# YtkK nanobody: substitution notes

## Starting design

The target was YtkK, a putative oxidoreductase, and the binder was a nanobody. Both are numbered sequentially along the chain shown, not by an antibody scheme.

Target sequence: MRHALITAGSKGLGRKVTETLLAKGYSVTVNYRQDEEAVSRLKEACPDCLDRLQFVKGDVTKKEDLLRIAEAALNRFGRIDFLINNAGPYIFERKKLADYTDDEWYGMLEGNLSAVFHLFKAVIPIMRKQQFGRIITYGFQGAAHAPGWLHRSAFGAAKVGLASLTKTIAIEEAEFGITANMVCPGDIVGDMKEASIEEARMRIGKEKTPIGRSGTGEDIARIIAFLCEENSDLVTGTVIEATGGLNVINKNQTT

Starting binder sequence: QVQLQESGGGSVQAGGSLTLSCAASGYPDVLAAMGWFRQAPGKENEGVAAISGILKETTYADSVKGRFTISRDNAKDTVYLRMNSLKPEDTAIYYCASLLNRRLRRSNVDYWGQGTQVTVSS

Backbone model:
């Protein structure tokens, strides 16, 4: 049975990925930080999944927690086939680099870049032994090309670095049946993070994307599930943007 | 490459105690577990105990539960098997092993030690 480790997988985009992977018959270890209610709701949503589902509390900004999460996943299910690096701390306040504190800078690097490095170090040797692995990282539109992103200095720098790291691991580990790919969600906000595509198509008077509907957590989860398939091995080292054709960074800038 | 060196084997009377040690060098993978397997005369190799590196979670064979204790000193890269209430049936060559995880399966073993003899007389 294939097994997924997903960080921050109890709510939002992460919950939709968790649910999608469970529905395909996989086992899932879900990391969460503190929201016990989200954990309870997910358990209640799939009572028949409990033998294939594990929750592990931990802060992804802490290396010790990351190692405990990875070891708990390995101990529970005996393998780690999919590593879904969904956690991504984010500073919502819009401000220039000059107004960032040192703690904000290091927090973004630690949570969005170093955390993934630590999980790669722990998990890649397991995937090599298995001769199979699927690594998913998350970025933003254009991360593969190092764009400037007004007010998002630390997060942007961390995610551009992560895009490069993802592509590096894809090359280095391909010989062991391991793929690594980045997914870049567009603007998926509020209740749409856990919405279905059907629900998004039924809404009236919503955000205007070129495709005519909002993006959803299901859109992202379907991409991740596809990338995790046995036969998806030719797709590695890629950065997939899912924006509905909308430009989602620097939206308020005139050309 | 990981190298494993066992020590502490020997002969003891039934009901006695021994502690086996296994020193690791070459630094195993970040999540590698460590464990002990044994081969008694005329029997198949069997898992005895394993311990994970980070959480120090343990697995024991049913035949040794309550009598054997596995422990780990990460500062010394050493794993210990304290064997109490020894029985003649515990007579075997004991092998230290580095494992993918703490499940007591031979298919999980990456590296084996050379083995150390434990003999329990009646």
């Amino acid at each position: 049975m294939r097994h997924a480790l997903i960080t921050a997988g109890s709510k939002g985009l992460g919950r939709k990925v968790t649910e999608t992977l469970l529905a395909k018959g996989y086992s899932v270890t879900v990391n969460y930080r503190q929201d016990e209610e989200a954990v309870s709701r997910l358990k209640e949503a799939c009572p028949d999944c409990l033998d294939r589902l594990q929750f592990v509390k931990g802060d992804v900004t802490k290396k010790e927690d990351l190692l405990r999460i990875a070891e708990a996943a390995l101990n529970r299910f005996g393998r780690i086939d999919f590593l879904i690096n969904n956690a991504g701390p984010y500073i919502f306040e819009r401000k220039k680099l000059a107004d960032y504190t040192d703690d904000e800078w290091y927090g973004m690097l630690e949570g969005n870049l170093s955390a993934v490095f630590h999980l790669f170090k722990a998990v890649i040797p397991i995937m090599r032994k298995q001769q199979f692995g699927r690594i998913i990282t998350y970025g933003f539109q254009g991360a593969a090309h190092a764009p400037g992103w007004l007010h998002r200095s630390a997060f942007g720098a961390a995610k551009v670095g992560l895009a490069s790291l993802t592509k590096t691991i894809a090359i280095e580990e391909a010989e062991f049946g391991i793929t690594a790919n980045m997914v870049c969600p567009g603007d998926i906000v509020g209740d749409m993070k856990e919405a279905s595509i059907e629900e998004a198509r039924m809404r009236i008077g919503k955000e205007k994307t070129p495709i005519g509907r909002s993006g959803t957590g299901e859109d992202i989860a379907r991409i991740i599930a596809f990338l995790c398939e046995e036969n998806s091995d030719l797709v590695t080292g890629t950065v997939i943007e899912a924006t509905g054709g909308l430009n989602v960074i620097n939206k308020n800038q005139t050309t | 490459q990981v190298q494993l060196q066992e020590s502490g084997g020997g002969s003891v009377q039934a009901g006695g105690s021994l502690t086996l040690s296994c020193a690791a060098s070459g630094y195993p993978d970040v999540l590698a577990a460590m464990g002990w397997f044994r081969q008694a005369p005329g029997k198949e190799n069997e898992g005895v105990a394993a311990i994970s590196g980070i959480l120090k979670e343990t697995t024991y064979a049913d035949s040794v539960k309550g009598r054997f204790t596995i422990s780990r000193d990460n500062a010394k890269d050493t794993v210990y098997l304290r064997m109490n209430s020894l029985k003649p049936e515990d007579t075997a060559i004991y092998y230290c092993a580095s494992l993918l995880n703490r499940r007591l399966r031979r298919s999980n073993v990456d590296y084996w030690g050379q083995g150390t003899q434990v003999t329990v007389s009646s």

The nanobody sat on a mostly helical face of YtkK, using all three of its variable loops. In CDR1, V30 and L31 lay against a greasy patch that included the target's L67, A70, L74 and A122, while D29 rested on P125. In CDR2, S52, G53, I54 and L55 gathered around the target's E71, and E57 hydrogen-bonded to N75. In CDR3, L100 covered I126 and K129, N101 and R103 bonded to the target's backbone at G78 and R76, R102 leaned on N75, and D110 formed a salt bridge with K129.

Structures and binding changes alike were computed by a model judging predicted interfaces; nothing here was measured.

Each variant below was compared with the parent sequence, meaning the best design up to that point.

## L31->F/R103->Y

L31, in CDR1, nestled against the target's A70, E71, L74 and A122. R103, in CDR3, used its side chain to hydrogen-bond to the backbone of R76. Should the binder carry L31->F/R103->Y, its affinity for the target was predicted to fall by a large margin, so the parent sequence stayed. The model could not place either new side chain reliably. Phenylalanine is greasy like leucine but bulkier, so size may have been the problem at position 31. Tyrosine also removed a positive charge at 103, and the pair cannot be separated.

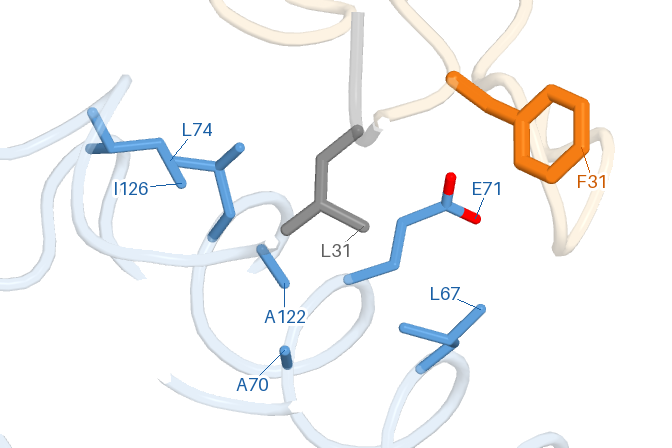
Close-up of L31->F, laid onto the earlier design's pose, with the old side chain in gray, the new one in orange and the target's L67, A70, E71, L74, A122 and I126 in blue. Here and below, any dashes link polar atoms that lie close in one sampled model; the text counts only contacts that most of the models share.

## S52->Y

S52, in CDR2, was in contact with the target's E71 and hydrogen-bonded to it. Adding S52->Y to the binder was expected to make binding much weaker, and the parent sequence was kept. No trustworthy position emerged for Y52. Tyrosine also carries a hydroxyl, so the likelier fault was its far larger size.

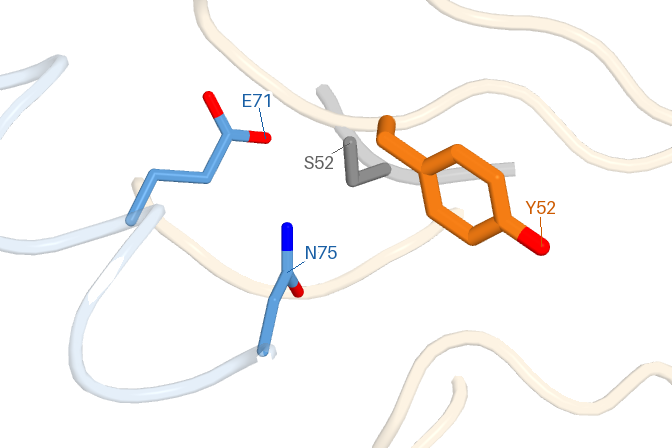
Close-up of S52->Y with the target's E71 and N75.

## I54->R

I54, in CDR2, covered the target's L67, R68 and E71 with its side chain, and its backbone hydrogen-bonded to E71. In the I54->R variant, the bond with the target was predicted to be far weaker than in the parent sequence, which remained in place. The model gave no dependable placement for R54. Arginine swaps a greasy side chain for a long, charged one, and the target's R68 carries the same positive charge, which probably made it unwelcome.

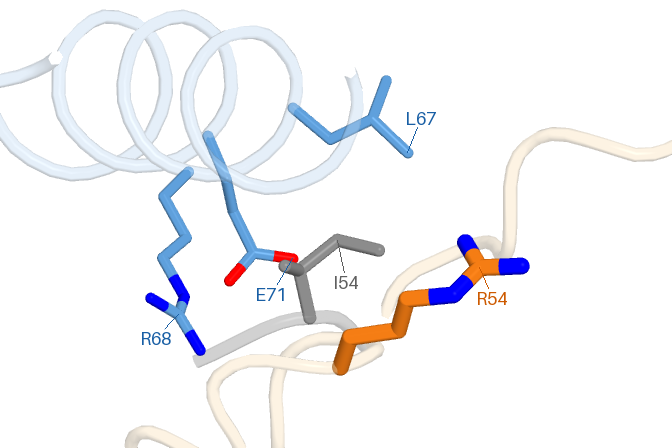
Close-up of I54->R, laid onto the earlier design's pose, with the target's L67, R68 and E71.

## S52->T/D110->F

S52 still bonded to the target's E71. D110, near the end of CDR3, touched K129 and formed a salt bridge with it. Upon S52->T/D110->F, the complex with the target was predicted to form more readily, and both substitutions were carried into the parent sequence. T52 kept the contact and hydrogen bond with E71. F110 gave up the salt bridge but still lay against K129. An aromatic ring can pack well along a lysine side chain, which may have made up for the lost charge pair, though the two changes were not tested apart.

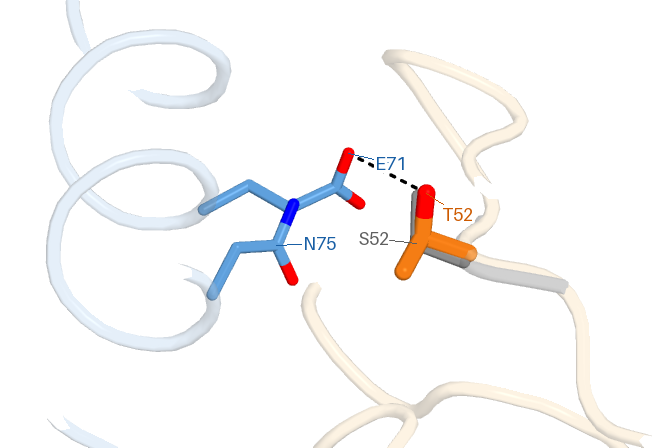
Close-up of S52->T with the target's E71 and N75.

## N101->K/R102->S

These neighbors sit in CDR3. N101 hydrogen-bonded through its side chain to the backbone of the target's G78, and R102 made only slight contact with N75. N101->K/R102->S in the binder: likely a far poorer binder than the parent sequence, which was retained. K101 leaned on N75, F77 and G78 but lost the bond to G78. S102 gained hydrogen bonds to N75 from both its backbone and its side chain. Elsewhere, E57 lost its bond to N75, and L100 lost touch with I126. Lysine is longer than asparagine and charged, which may have disturbed this stretch, but the pair leaves the blame undivided.

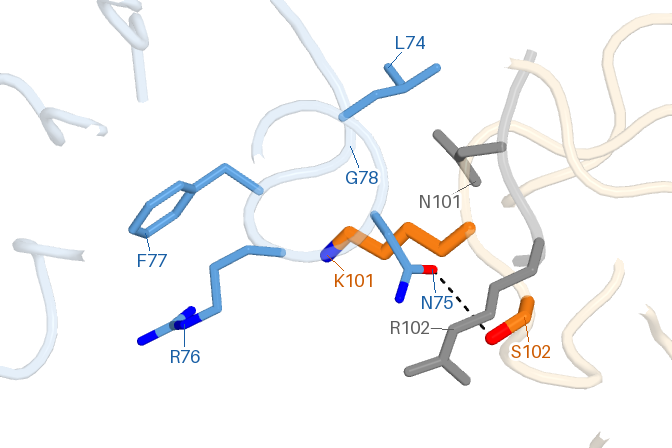
Close-up of N101->K/R102->S with the target's L74, N75, R76, F77 and G78.

## L31->V/L100->I

L31 filled the CDR1 contact with the target's A70, E71, L74 and A122, while L100, in CDR3, covered I126 and K129. Should the binder carry L31->V/L100->I, its affinity for the target was predicted to fall, and neither substitution was adopted. V31 touched L67, A70 and E71 but no longer L74 or A122. I100 kept K129 and lost I126, and V30 moved off L67. A new salt bridge from D29 to K63 and a contact between F110 and P125 did not compensate. Valine is smaller than leucine, so the greasy contact probably shrank.

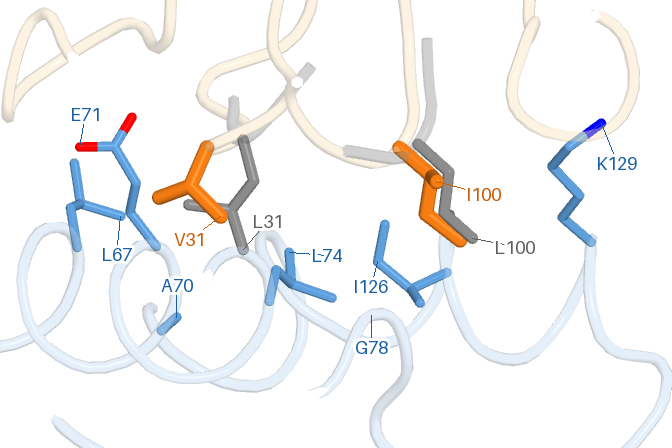
Close-up of L31->V/L100->I with the target's L67, A70, E71, L74, G78, I126 and K129.

## G53->S/E57->R

Both residues belong to CDR2. G53 hydrogen-bonded to the target's E71 through its backbone, and E57 hydrogen-bonded to N75. Adding G53->S/E57->R to the binder was expected to make binding no different, so the parent sequence was left unchanged. S53 kept the backbone bond to E71, while R57 came only marginally close to N75. The bond at 53 comes from the backbone, which may be why a small new side chain was tolerated there.

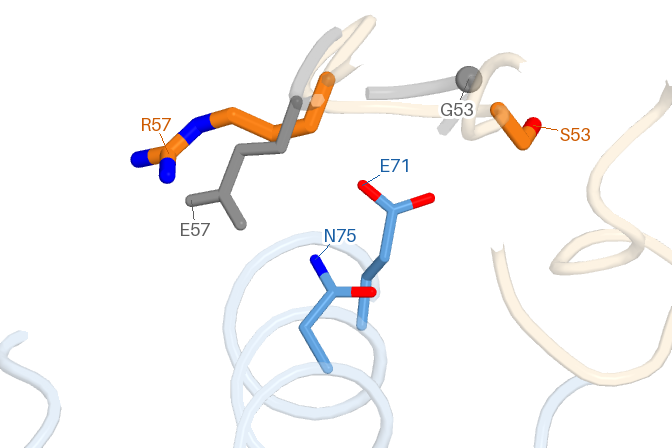
Close-up of G53->S/E57->R with the target's E71 and N75.

## D29->V/I54->V

D29, in CDR1, rested on the target's P125. I54 held its place over L67, R68 and E71, with its backbone bond to E71. In the D29->V/I54->V variant, the bond with the target was predicted to be far weaker than in the parent sequence, which stayed as it was. Neither valine received a believable placement. Valine is only slightly smaller than isoleucine and just as greasy, so the contacts do not explain so large a drop, nor show which substitution caused it.

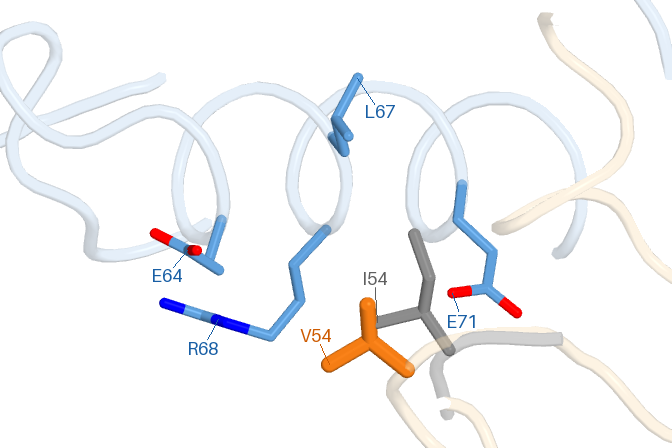
Close-up of I54->V with the target's E64, L67, R68 and E71.

## V30->I/R102->L

V30, in CDR1, lay against the target's L67, and R102 had only its slight contact with N75. Upon V30->I/R102->L, the complex with the target was predicted to form more readily, and both substitutions joined the parent sequence. I30 kept L67 and added K121 and A122, whereas L102 found no steady partner. Isoleucine is larger than valine and equally greasy, so its wider contact is a plausible source of the gain, although L102 may have contributed.

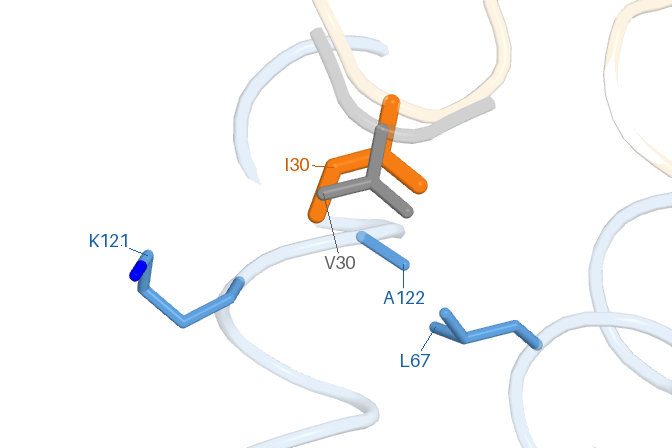
Close-up of V30->I with the target's L67, K121 and A122.

## L31->Q

By this stage L31 touched the target's A70, E71, L74, A122 and I126. L31->Q in the binder: likely a much poorer binder than the parent sequence, which was kept. The model had no firm position for Q31. Here the substitution stood alone, so the predicted loss belongs to it. Glutamine is close to leucine in size but polar, and probably a poor match for so greasy a surface.

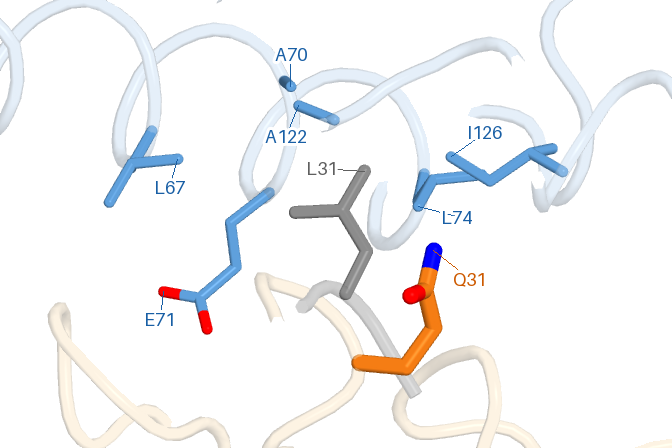
Close-up of L31->Q with the target's L67, A70, E71, L74, A122 and I126.

## T52->S/G53->S

T52, from the earlier S52->T, contacted and hydrogen-bonded to the target's E71; G53 bonded to E71 through its backbone. Should the binder carry T52->S/G53->S, its affinity for the target was predicted to rise, and both serines entered the parent sequence, restoring the original residue at 52. S52 now hydrogen-bonded to N75 as well as E71, and S53 kept its backbone bond. L102 gained contact with N75, while E57 lost its hydrogen bond there. Serine keeps threonine's hydroxyl in a smaller side chain, which may have helped it serve both partners.

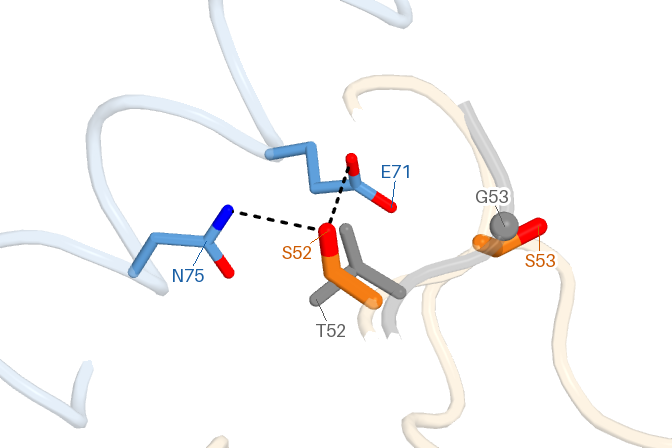
Close-up of T52->S/G53->S with the target's E71 and N75.

## D29->L/V109->A

D29 now formed a salt bridge with the target's K129 as well as resting on P125. V109, late in CDR3, had no steady contact. Adding D29->L/V109->A to the binder was expected to make binding much weaker, so the parent sequence carried on unaltered. Neither new residue could be placed with confidence. Leucine offers no polar group at position 29, which may have mattered, but the effect of V109->A was not isolated.

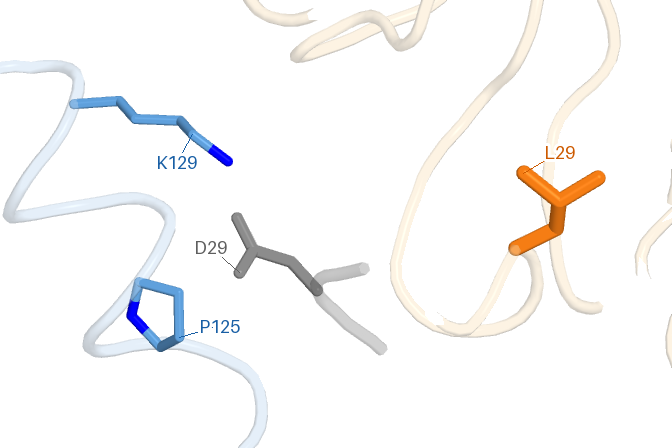
Close-up of D29->L, laid onto the earlier design's pose, with the target's P125 and K129.

## D29->S

D29 had the same two partners, P125 and K129. In the D29->S variant, the bond with the target was predicted to be stronger than in the parent sequence, and the serine was carried forward. S29 gave up the salt bridge, stayed against P125 and used its side chain to hydrogen-bond to the backbone of A122. V109 gained a backbone hydrogen bond to K129, while I30 lost touch with K121. As the only substitution, D29->S accounts for the predicted gain; a small polar side chain that could bond to the target's backbone probably suited this spot.

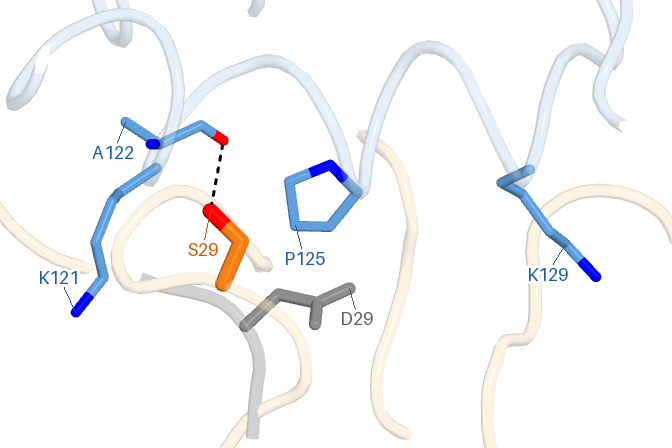
Close-up of D29->S with the target's K121, A122, P125 and K129.

## S29->L/L102->I

S29 held the backbone of the target's A122 and rested on P125, and L102 lay against N75. Upon S29->L/L102->I, the complex with the target was predicted to form far less readily, and the parent sequence stood. L29 kept P125 but lost the hydrogen bond, while I102 still met N75. I30 regained K121 and A122, and R103 bonded to the backbone of R76, but L31 lost I126 and L55 lost its side-chain contact with E71. The missing bond at 29 may be part of the reason; the mixed contacts do not account for the size of the drop.

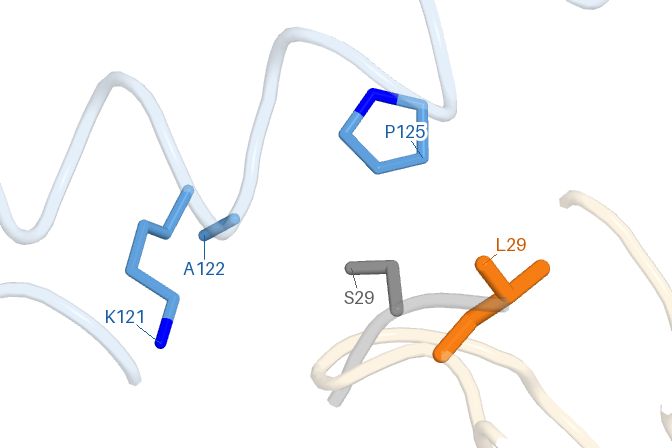
Close-up of S29->L with the target's K121, A122 and P125.

## Final design

The best design overall was the parent sequence after D29->S. It differed from the start by D29->S, V30->I, G53->S, R102->L and D110->F, and was predicted to bind far better.

Final binder sequence: QVQLQESGGGSVQAGGSLTLSCAASGYPSILAAMGWFRQAPGKENEGVAAISSILKETTYADSVKGRFTISRDNAKDTVYLRMNSLKPEDTAIYYCASLLNLRLRRSNVFYWGQGTQVTVSS

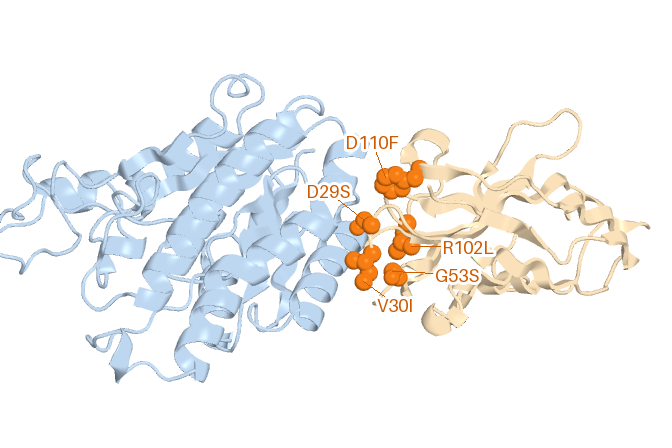
The whole final complex, with the target in pale blue, the binder in pale orange and the side chains that differ from the start as orange spheres.

## What this target wants from a binder

The predictions favored a greasy center with small polar residues beside it. Position 31 carried much of that center: leucine was preferred, and glutamine alone was predicted to be very costly. Phenylalanine and valine also fared badly there, though each came with a second change. Isoleucine was favored at 54, where arginine alone did badly, and it appeared in a better-ranked pair at 30.

Around the target's E71 and N75, position 52 wanted a small hydroxyl side chain. Serine and threonine both appeared in improved variants, while tyrosine did not fit. Serine was accepted at 53, where the backbone makes the bond. At 29, serine was favored over aspartate, and the variants with valine or leucine there all did poorly, always alongside another change.

In CDR3, the predictions favored keeping N101 for its bond to the backbone of G78 and L100 for its cover of I126 and K129, though neither was tested alone. Phenylalanine at 110 and leucine at 102 came in with favorable pairs, so their own shares remain open.

The main things to avoid were bulk at 52, and charge or polarity where the binder meets the greasy patch.